# Shaping a nanobody against an archaeal methyltransferase domain

The target is a methyltransferase type 11 domain-containing protein from a Thermoproteota archaeon, and the binder is a 119-residue nanobody.

Target sequence: MLSIGYRLLYSYVDSFRLTKVAHYSRLLRVIRYLPPLRTVVDIGAGYGIISDLIHLAVGTLYLIEKNPVLLEKIRSKTHEFENVETILADALNLPFTDDFADLVYFHDSFDEISDKVLALQEAERIIKRGGYLAVLDWDRGRLTTRIKEILLRRMGFPVNCWNLKEITSVIKGTGLRIMVARSNIDGSMTILAKKEKS

Starting nanobody: QVKLQESGGGLVQPGESLTLSCAVSVRDFSSYFMGWYRQAPGKQREMVASISSRGRTSYLDSVKGRFTVSRDNTKNTVKLQMNSLKPEDTAIYYCNALRVDEDRKLNYWGQGTQVTVSS

Backbone model:
């Protein structure tokens, strides 16, 4: 049984997540110069922090979440948006045809995925030729991320953060071309990769 | 007209097995992502098992090792083998057929079949 101190620390640690504006800004910096994005897939939509804003910038937004409690919270926020679809599914077995999406992104969700290699392979499968992968998450190469990971694990969260080299190595192994790979000062990382047309 | 019909539900004792079956009347069944979902009274509907058009499967953590999903593309059927049933598996089980392609989302649900595991 976690103590009252751990429950309070969990609430406090959760408040370190970026504000809605900051989260949107990180994704916007990645996508603002891309061709128009008609079909976009958000893998592990979680608390839906950016979904109610990002839908304004894309044609159709698909929100993938395997936790039914979290999905219901997202649905309650987004049910009135005509261009947002929610799907209860596992990132390891995505319900999309090959070459489906213009952009697939992981935003603060990759650290909780159990089989990161398979998830990236599934993401590559559904990305259109000429489409993109984005990963926006915490970089385990930063000390602050390692400390956060230890604290979150002690609180029972199944986080397993990777460093920039680990993630980019797997992405290259799928055949995607890295366009941007940055370790940011705030402890986060930003990766953009492209699926070649041929 | 698309129709999904579940069968095989019933009342069983803990530790027993059931096989659910879903007969699906769609064109191009092999292209659909198939899933089994369940909903207990007062709870949210949850994914229990899924099987892609290529046969890849995924399972809810609490049923891994006990449940097996399979499909037969020649008979247009999806099955859920449920072994070592527990009282917490009691729910209405729904078959789902889903295909999401470039301009369409085709999403069909069955009417559900009750599975009750006595306590």
């Amino acid at each position: 049984m976690l103590s009252i101190g751990y429950r309070l620390l969990y609430s406090y640690v959760d408040s370190f997540r970026l504000t809605k504006v900051a989260h949107y800004s990180r994704l916007l910096r990645v996508i603002r110069y891309l061709p128009p994005l008609r079909t976009v897939v958000d893998i592990g939509a979680g608390y839906g922090i950016i979904s109610d804003l990002i839908h304004l910038a894309v044609g159709t937004l698909y929100l993938i979440e395997k936790n039914p409690v979290l999905l219901e919270k997202i649905r309650s926020k987004t049910h009135e948006f005509e261009n947002v679809e929610t799907i209860l599914a596992d990132a390891l077995n995505l319900p999309f045809t090959d070459d489906f999406a213009d952009l697939v992104y992981f935003h603060d969700s990759f650290d909780e995925i159990s089989d990161k290699v398979l998830a990236l392979q599934e993401a590559e499968r559904i990305i259109k030729r000429g489409g993109y992968l984005a990963v926006l998450d915490w970089d385990r190469g930063r000390l602050t991320t390692r400390i956060k990971e230890i604290l979150l694990r002690r609180m029972g969260f199944p986080v397993n953060c990777w460093n920039l080299k680990e993630i980019t190595s797997v992405i290259k192994g799928t055949g995607l071309r890295i366009m941007v790979a940055r370790s940011n000062i705030d402890g986060s990382m930003t990766i953009l990769a492209k699926k070649e047309k041929s | 007209q698309v129709k999904l019909q579940e069968s095989g539900g019933g009342l069983v004792q803990p530790g027993e097995s059931l096989t659910l079956s879903c007969a699906v009347s769609v064109r191009d069944f092999s292209s659909y992502f198939m899933g089994w979902y369940r909903q207990a009274p007062g709870k949210q509907r949850e994914m229990v098992a899924s099987i892609s058009s290529r046969g890849r499967t995924s399972y809810l953590d609490s049923v891994k090792g006990r449940f097996t999903v399979s499909r037969d593309n020649t008979k247009n059927t999806v099955k859920l083998q449920m072994n070592s049933l527990k009282p917490e598996d009691t729910a209405i089980y729904y078959c789902n057929a889903l295909r999401v392609d470039e301009d369409r989302k085709l999403n069909y649900w069955g009417q559900g079949t009750q599975v009750t595991v006595s306590s």

The site centres on a target loop that mixes polar residues (Asp90, Asn93, Thr97) with hydrophobic ones (Pro95, Phe96, Phe100). Strands add Tyr62, Glu85, Ile87 and Leu88. Numbering is sequential along each chain and follows no antibody scheme.

All structures and binding effects here are computed, not measured. Each variant is built on and compared with the reference, the best design so far, which is initially the starting nanobody.

## 1. F33V

F33V is likely neutral for binding, so the reference stays. In CDR1, Phe33 lies against target Asn93, Leu94 and Pro95, whereas valine reaches only Pro95. Other packing on Asn93 also disappears, but binder Val100 gains backbone hydrogen bonds to target Pro95 and Thr97, which may compensate.

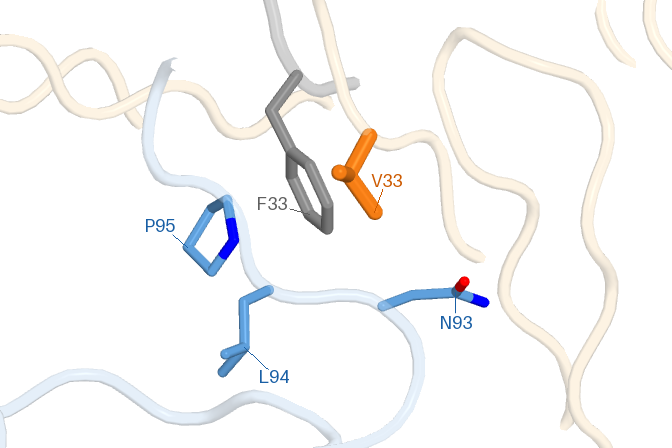
F33V, with the old side chain in gray, the new one in orange, and target Asn93, Leu94 and Pro95 in blue. Throughout, dashed lines are the polar contacts of just the one model drawn; some don't hold up in repeat predictions, and the text doesn't count them.

## 2. R56Y

The R56Y variant probably binds much less strongly and is dropped. Tyrosine keeps this CDR2 position's backbone hydrogen bond to target Asn93, but loses arginine's packing there and its salt bridge to target Glu122. The hydrogen bond from binder Tyr37 to target Leu88 also goes, so the cost may reflect a wider disturbance.

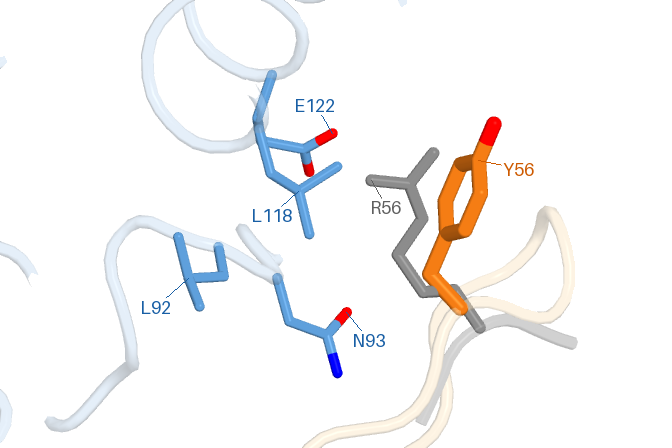
R56Y with target Leu92, Asn93, Leu118 and Glu122.

## 3. E102W

The E102W variant shows far poorer predicted binding and is set aside. Glu102, in CDR3, forms salt bridges with target Arg38 and Lys128, while tryptophan only grazes target Phe100. The bulky ring appears to offer little in return for the contacts it removes.

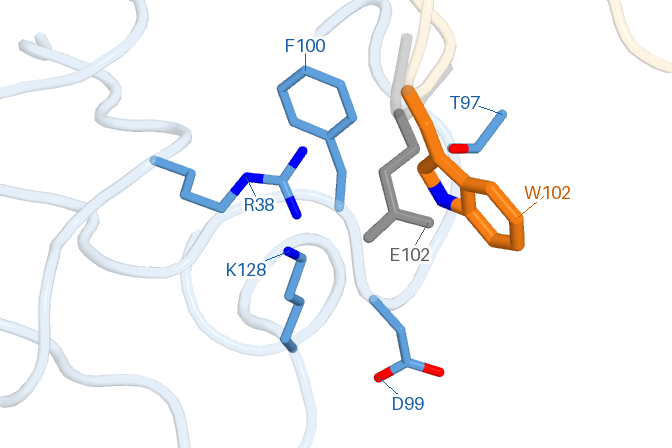
E102W with target Arg38, Phe100 and Lys128.

## 4. R54G

R54G is likely neutral relative to the reference and is not adopted. Arg54, in CDR2, pairs with target Asp98, and glycine makes no lasting contact. This salt bridge seems to contribute little, as is common when water competes for charged groups.

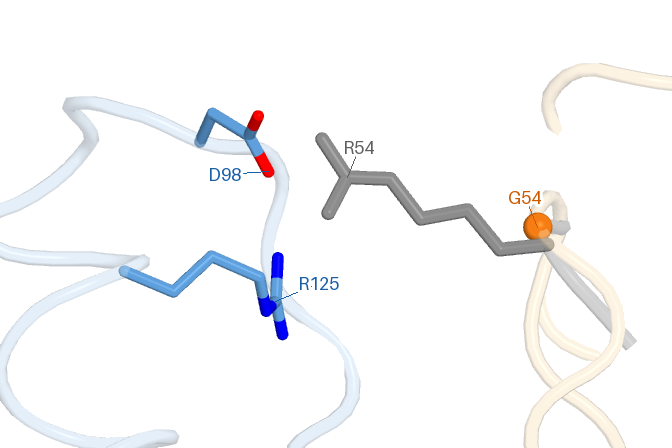
R54G with target Asp98 and Arg125.

## 5. I51V/S52H/V100F

The I51V/S52H/V100F variant probably binds far less strongly and is discarded. In the reference, CDR2 residues Ile51 and Ser52 brush target Asn93, and CDR3 residue Val100 rests against target Tyr62, Phe96 and Phe100. The variant cannot be placed reliably on the target. Crowding by the new rings is plausible, but no single change can be blamed.

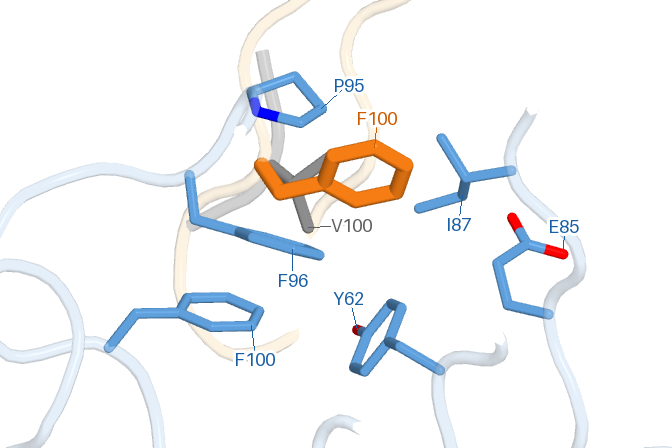
V100F with target Tyr62, Ile87, Phe96 and Phe100.

## 6. S50L

The S50L variant shows much poorer modelled binding and is not kept. Ser50, in CDR2, hydrogen-bonds to target Asn93. Leucine has no hydroxyl and only skims target Ala89, Asp90 and Asn93. Although binder Ser58 picks up a hydrogen bond to Asn93, position 50 seems to need a small polar side chain of its own.

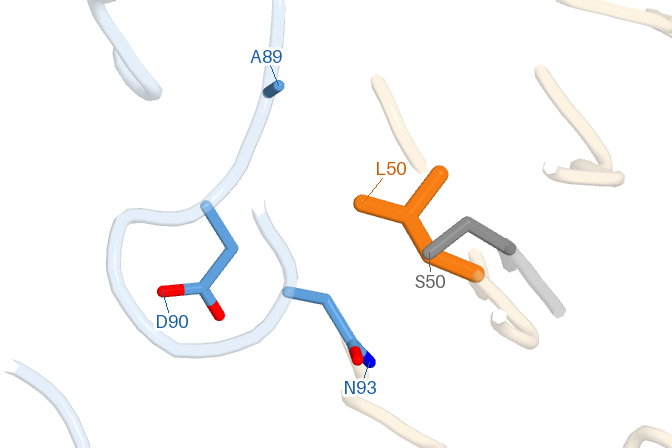
S50L with target Ala89, Asp90 and Asn93.

## 7. T57S

T57S is likely detrimental to binding, so threonine stays. Either residue at this CDR2 position makes only marginal contact with target Asn93, but with serine, neighbouring Arg56 no longer rests against that asparagine. Threonine's methyl group may help hold the binder's local shape.

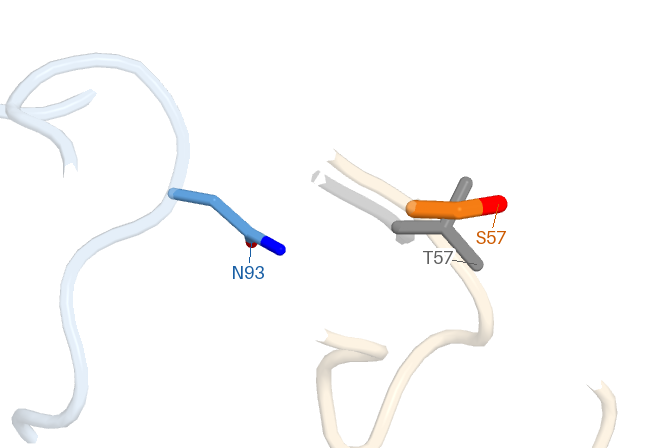
T57S with target Asn93.

## 8. S58N

The S58N variant probably binds much more weakly and is dropped. Ser58, in CDR2, hydrogen-bonds to target Asp90 and sits against target Asn93. With asparagine, no dependable bound arrangement emerges. Both side chains are polar, so size or hydrogen-bond geometry may be the difficulty.

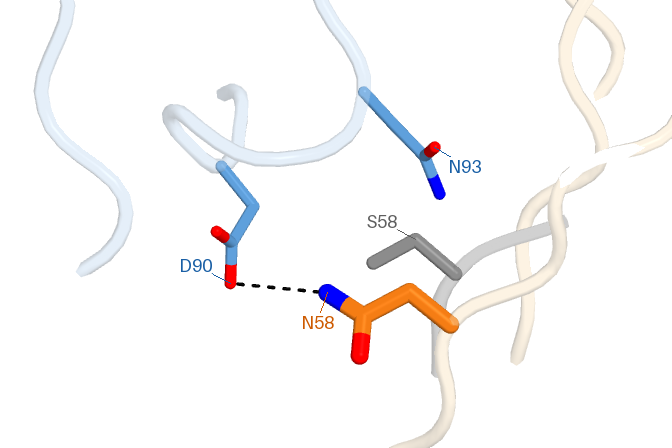
S58N with target Asp90 and Asn93.

## 9. V100Y

The V100Y variant shows poorer predicted binding and is set aside. Tyrosine keeps valine's aromatic partners, reaches target Ile87 and Pro95, and adds backbone hydrogen bonds to target Pro95 and Thr97. However, binder Tyr37 loses its hold on target Leu88, and binder Ser58 its bond to target Asp90. Accommodating the ring may shift the nanobody, trading local gains for losses elsewhere.

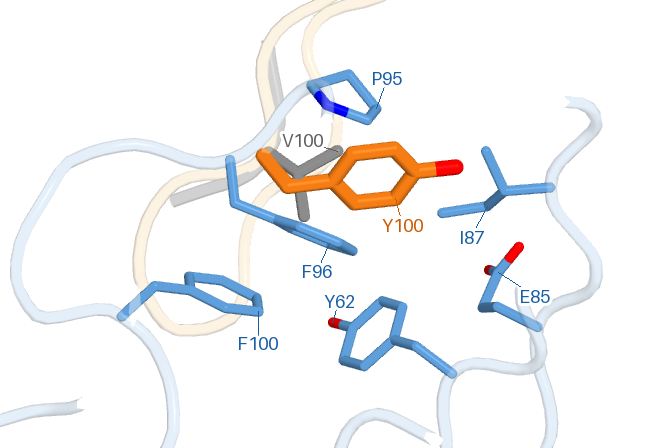
V100Y with target Tyr62, Ile87, Pro95, Phe96 and Phe100.

## 10. I51F/S52R/S58L

I51F/S52R/S58L is likely very detrimental to binding and is discarded. All three changes enlarge CDR2 residues beside target Asn93, and S58L removes the hydroxyl suited to bonding with target Asp90. The modelled complex is too uncertain to assign new contacts, so crowding is only a possibility and the individual effects remain unresolved.

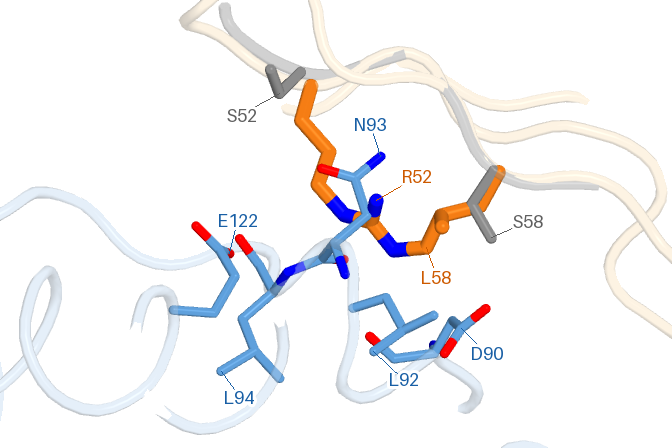
S58L and S52R, overlaid on the reference's pose, with target Asp90, Asn93, Leu94 and Glu122.

## 11. S52I

The S52I variant probably binds far less strongly, so serine stays. Isoleucine presses against target Asn93, which serine only brushes. Meanwhile, binder Phe33 and Arg56 lose their packing on that residue, suggesting that the larger side chain displaces its neighbours.

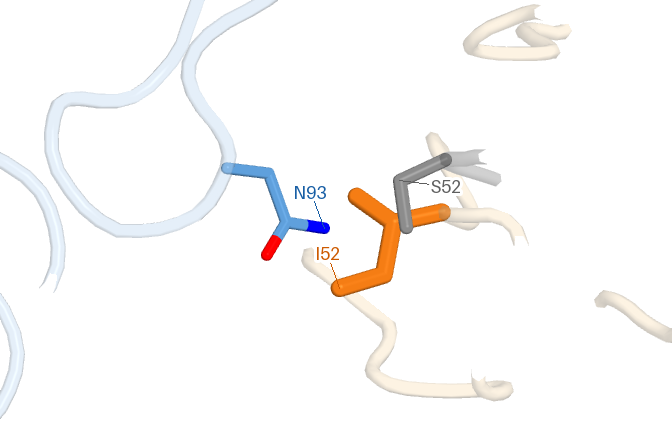
S52I with target Asn93.

## 12. V100I

The V100I variant shows better predicted binding and becomes the reference. Isoleucine retains target Tyr62, Phe96 and Phe100, reaches Ile87, and gains a backbone hydrogen bond to Thr97. Binder Glu102 loses its salt bridge to target Arg38, but the contacts lost with V100Y survive. One extra carbon seems to fill this hydrophobic patch without the disruption of a ring.

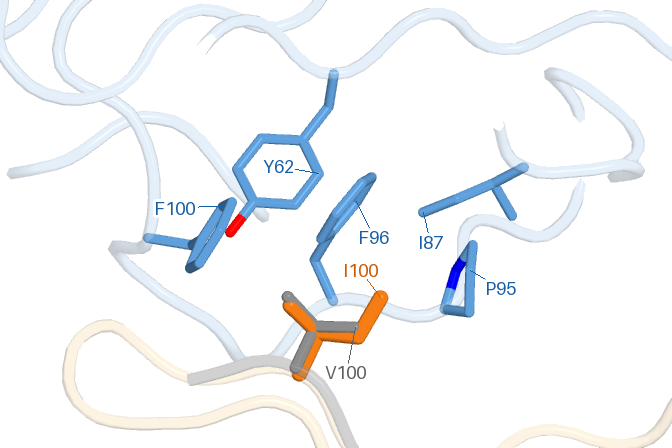
V100I with target Tyr62, Ile87, Phe96 and Phe100.

## 13. S52T

Relative to the new reference, S52T is likely very detrimental and is not kept. Threonine makes fuller contact with target Asn93 than serine does, and binder Ile100 gains a backbone hydrogen bond to target Pro95. These contacts do not explain the outcome, although S52I also suggests that branching at position 52 is poorly tolerated.

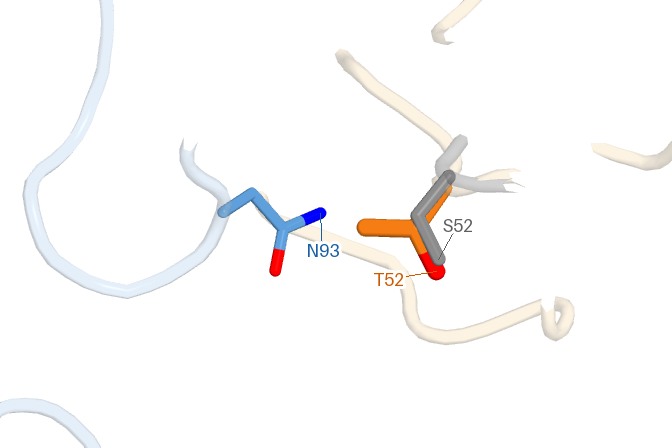
S52T with target Asn93.

## 14. S50D

The S50D variant probably binds much less strongly and is dropped. Aspartate still hydrogen-bonds to target Asn93, but the binder's framework residues Tyr37 and Gln44 lose contact with target Leu88 and Glu72, respectively. A negative charge near target Asp90 may be unfavorable. Together with S50L, this suggests a need for a small, neutral, polar residue.

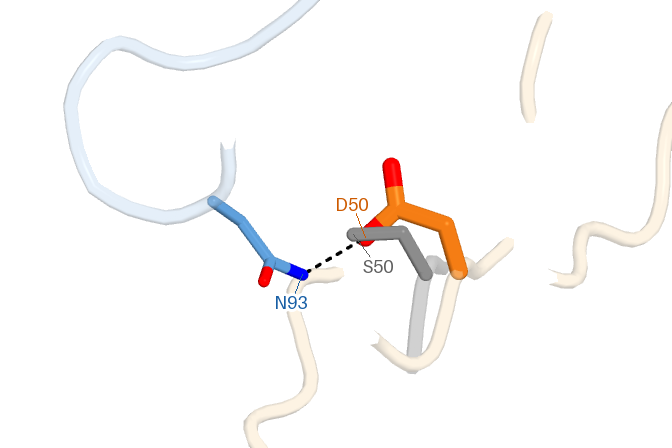
S50D with target Asn93.

## 15. D101S/E102R/K105Y

The D101S/E102R/K105Y variant shows better computed binding and becomes the reference, retaining V100I. All three changes lie in CDR3. Ser101 settles against target Thr97, which aspartate only grazed. Arg102 gives up glutamate's salt bridge to target Lys128 and lies against target Phe100, despite the lysine's nearby positive charge. Tyr105 replaces a salt bridge to target Glu85 with packing on the same residue. Closer surface fit may outweigh the lost charge pairs, but no change can be credited alone.

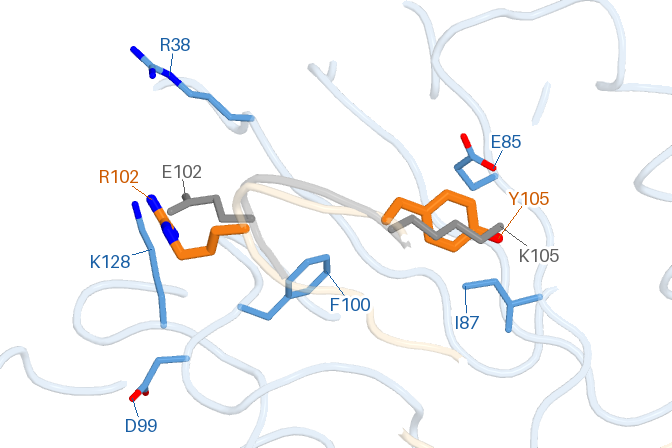
E102R and K105Y with target Arg38, Glu85, Phe100 and Lys128.

## 16. R99Y

R99Y is likely beneficial for binding and is carried forward. Arg99, in CDR3, has no persistent target contact, whereas tyrosine rests against target Thr97. Its ring probably adds useful contact surface while leaving the rest of the interface intact.

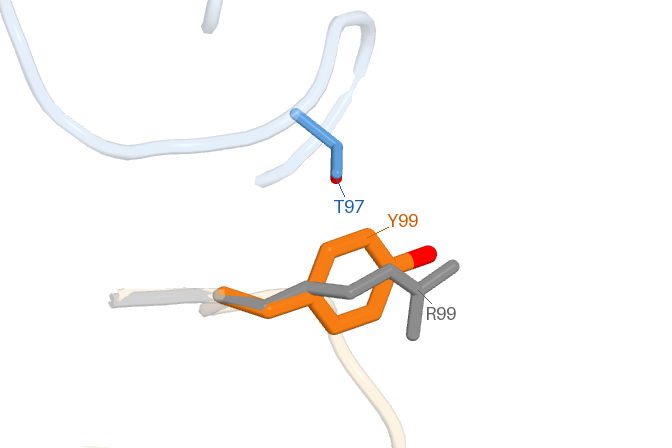
R99Y with target Thr97.

## The resulting design and what the target favors

The best design is V100I/D101S/E102R/K105Y/R99Y. It is predicted to bind far better than the starting nanobody, and its interface is modelled with confidence.

Final sequence: QVKLQESGGGLVQPGESLTLSCAVSVRDFSSYFMGWYRQAPGKQREMVASISSRGRTSYLDSVKGRFTVSRDNTKNTVKLQMNSLKPEDTAIYYCNALYISRDRYLNYWGQGTQVTVSS

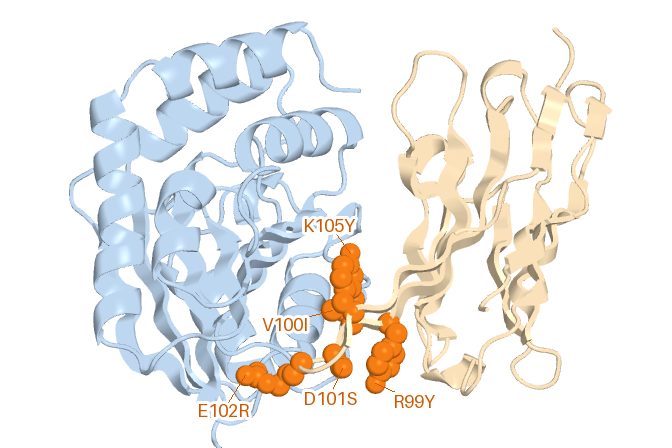
The final complex, with the target in pale blue, the binder in pale orange, and side chains that differ from the start as orange spheres.

Around target Asp90 and Asn93, the predictions favor preserving CDR2: small, neutral serines at 50, 52 and 58, with Arg56 and Thr57. Larger or charged replacements for those serines are best avoided. Binder Arg54 appears dispensable, and position 33 accepts valine as well as phenylalanine. Framework Tyr37 and Met47 cover target Leu88, and loss of the Tyr37 hydrogen bond repeatedly accompanies weaker predicted binding.

In CDR3, the predictions favor close packing. Position 100 suits an aliphatic isoleucine against the target's aromatic patch, and neither variant with a ring there helps. Tyrosine suits position 99 beside target Thr97, while Ser101, Arg102 and Tyr105 are supported as a set. Avoid tryptophan alone at 102, and be wary of any added contact that costs established ones elsewhere.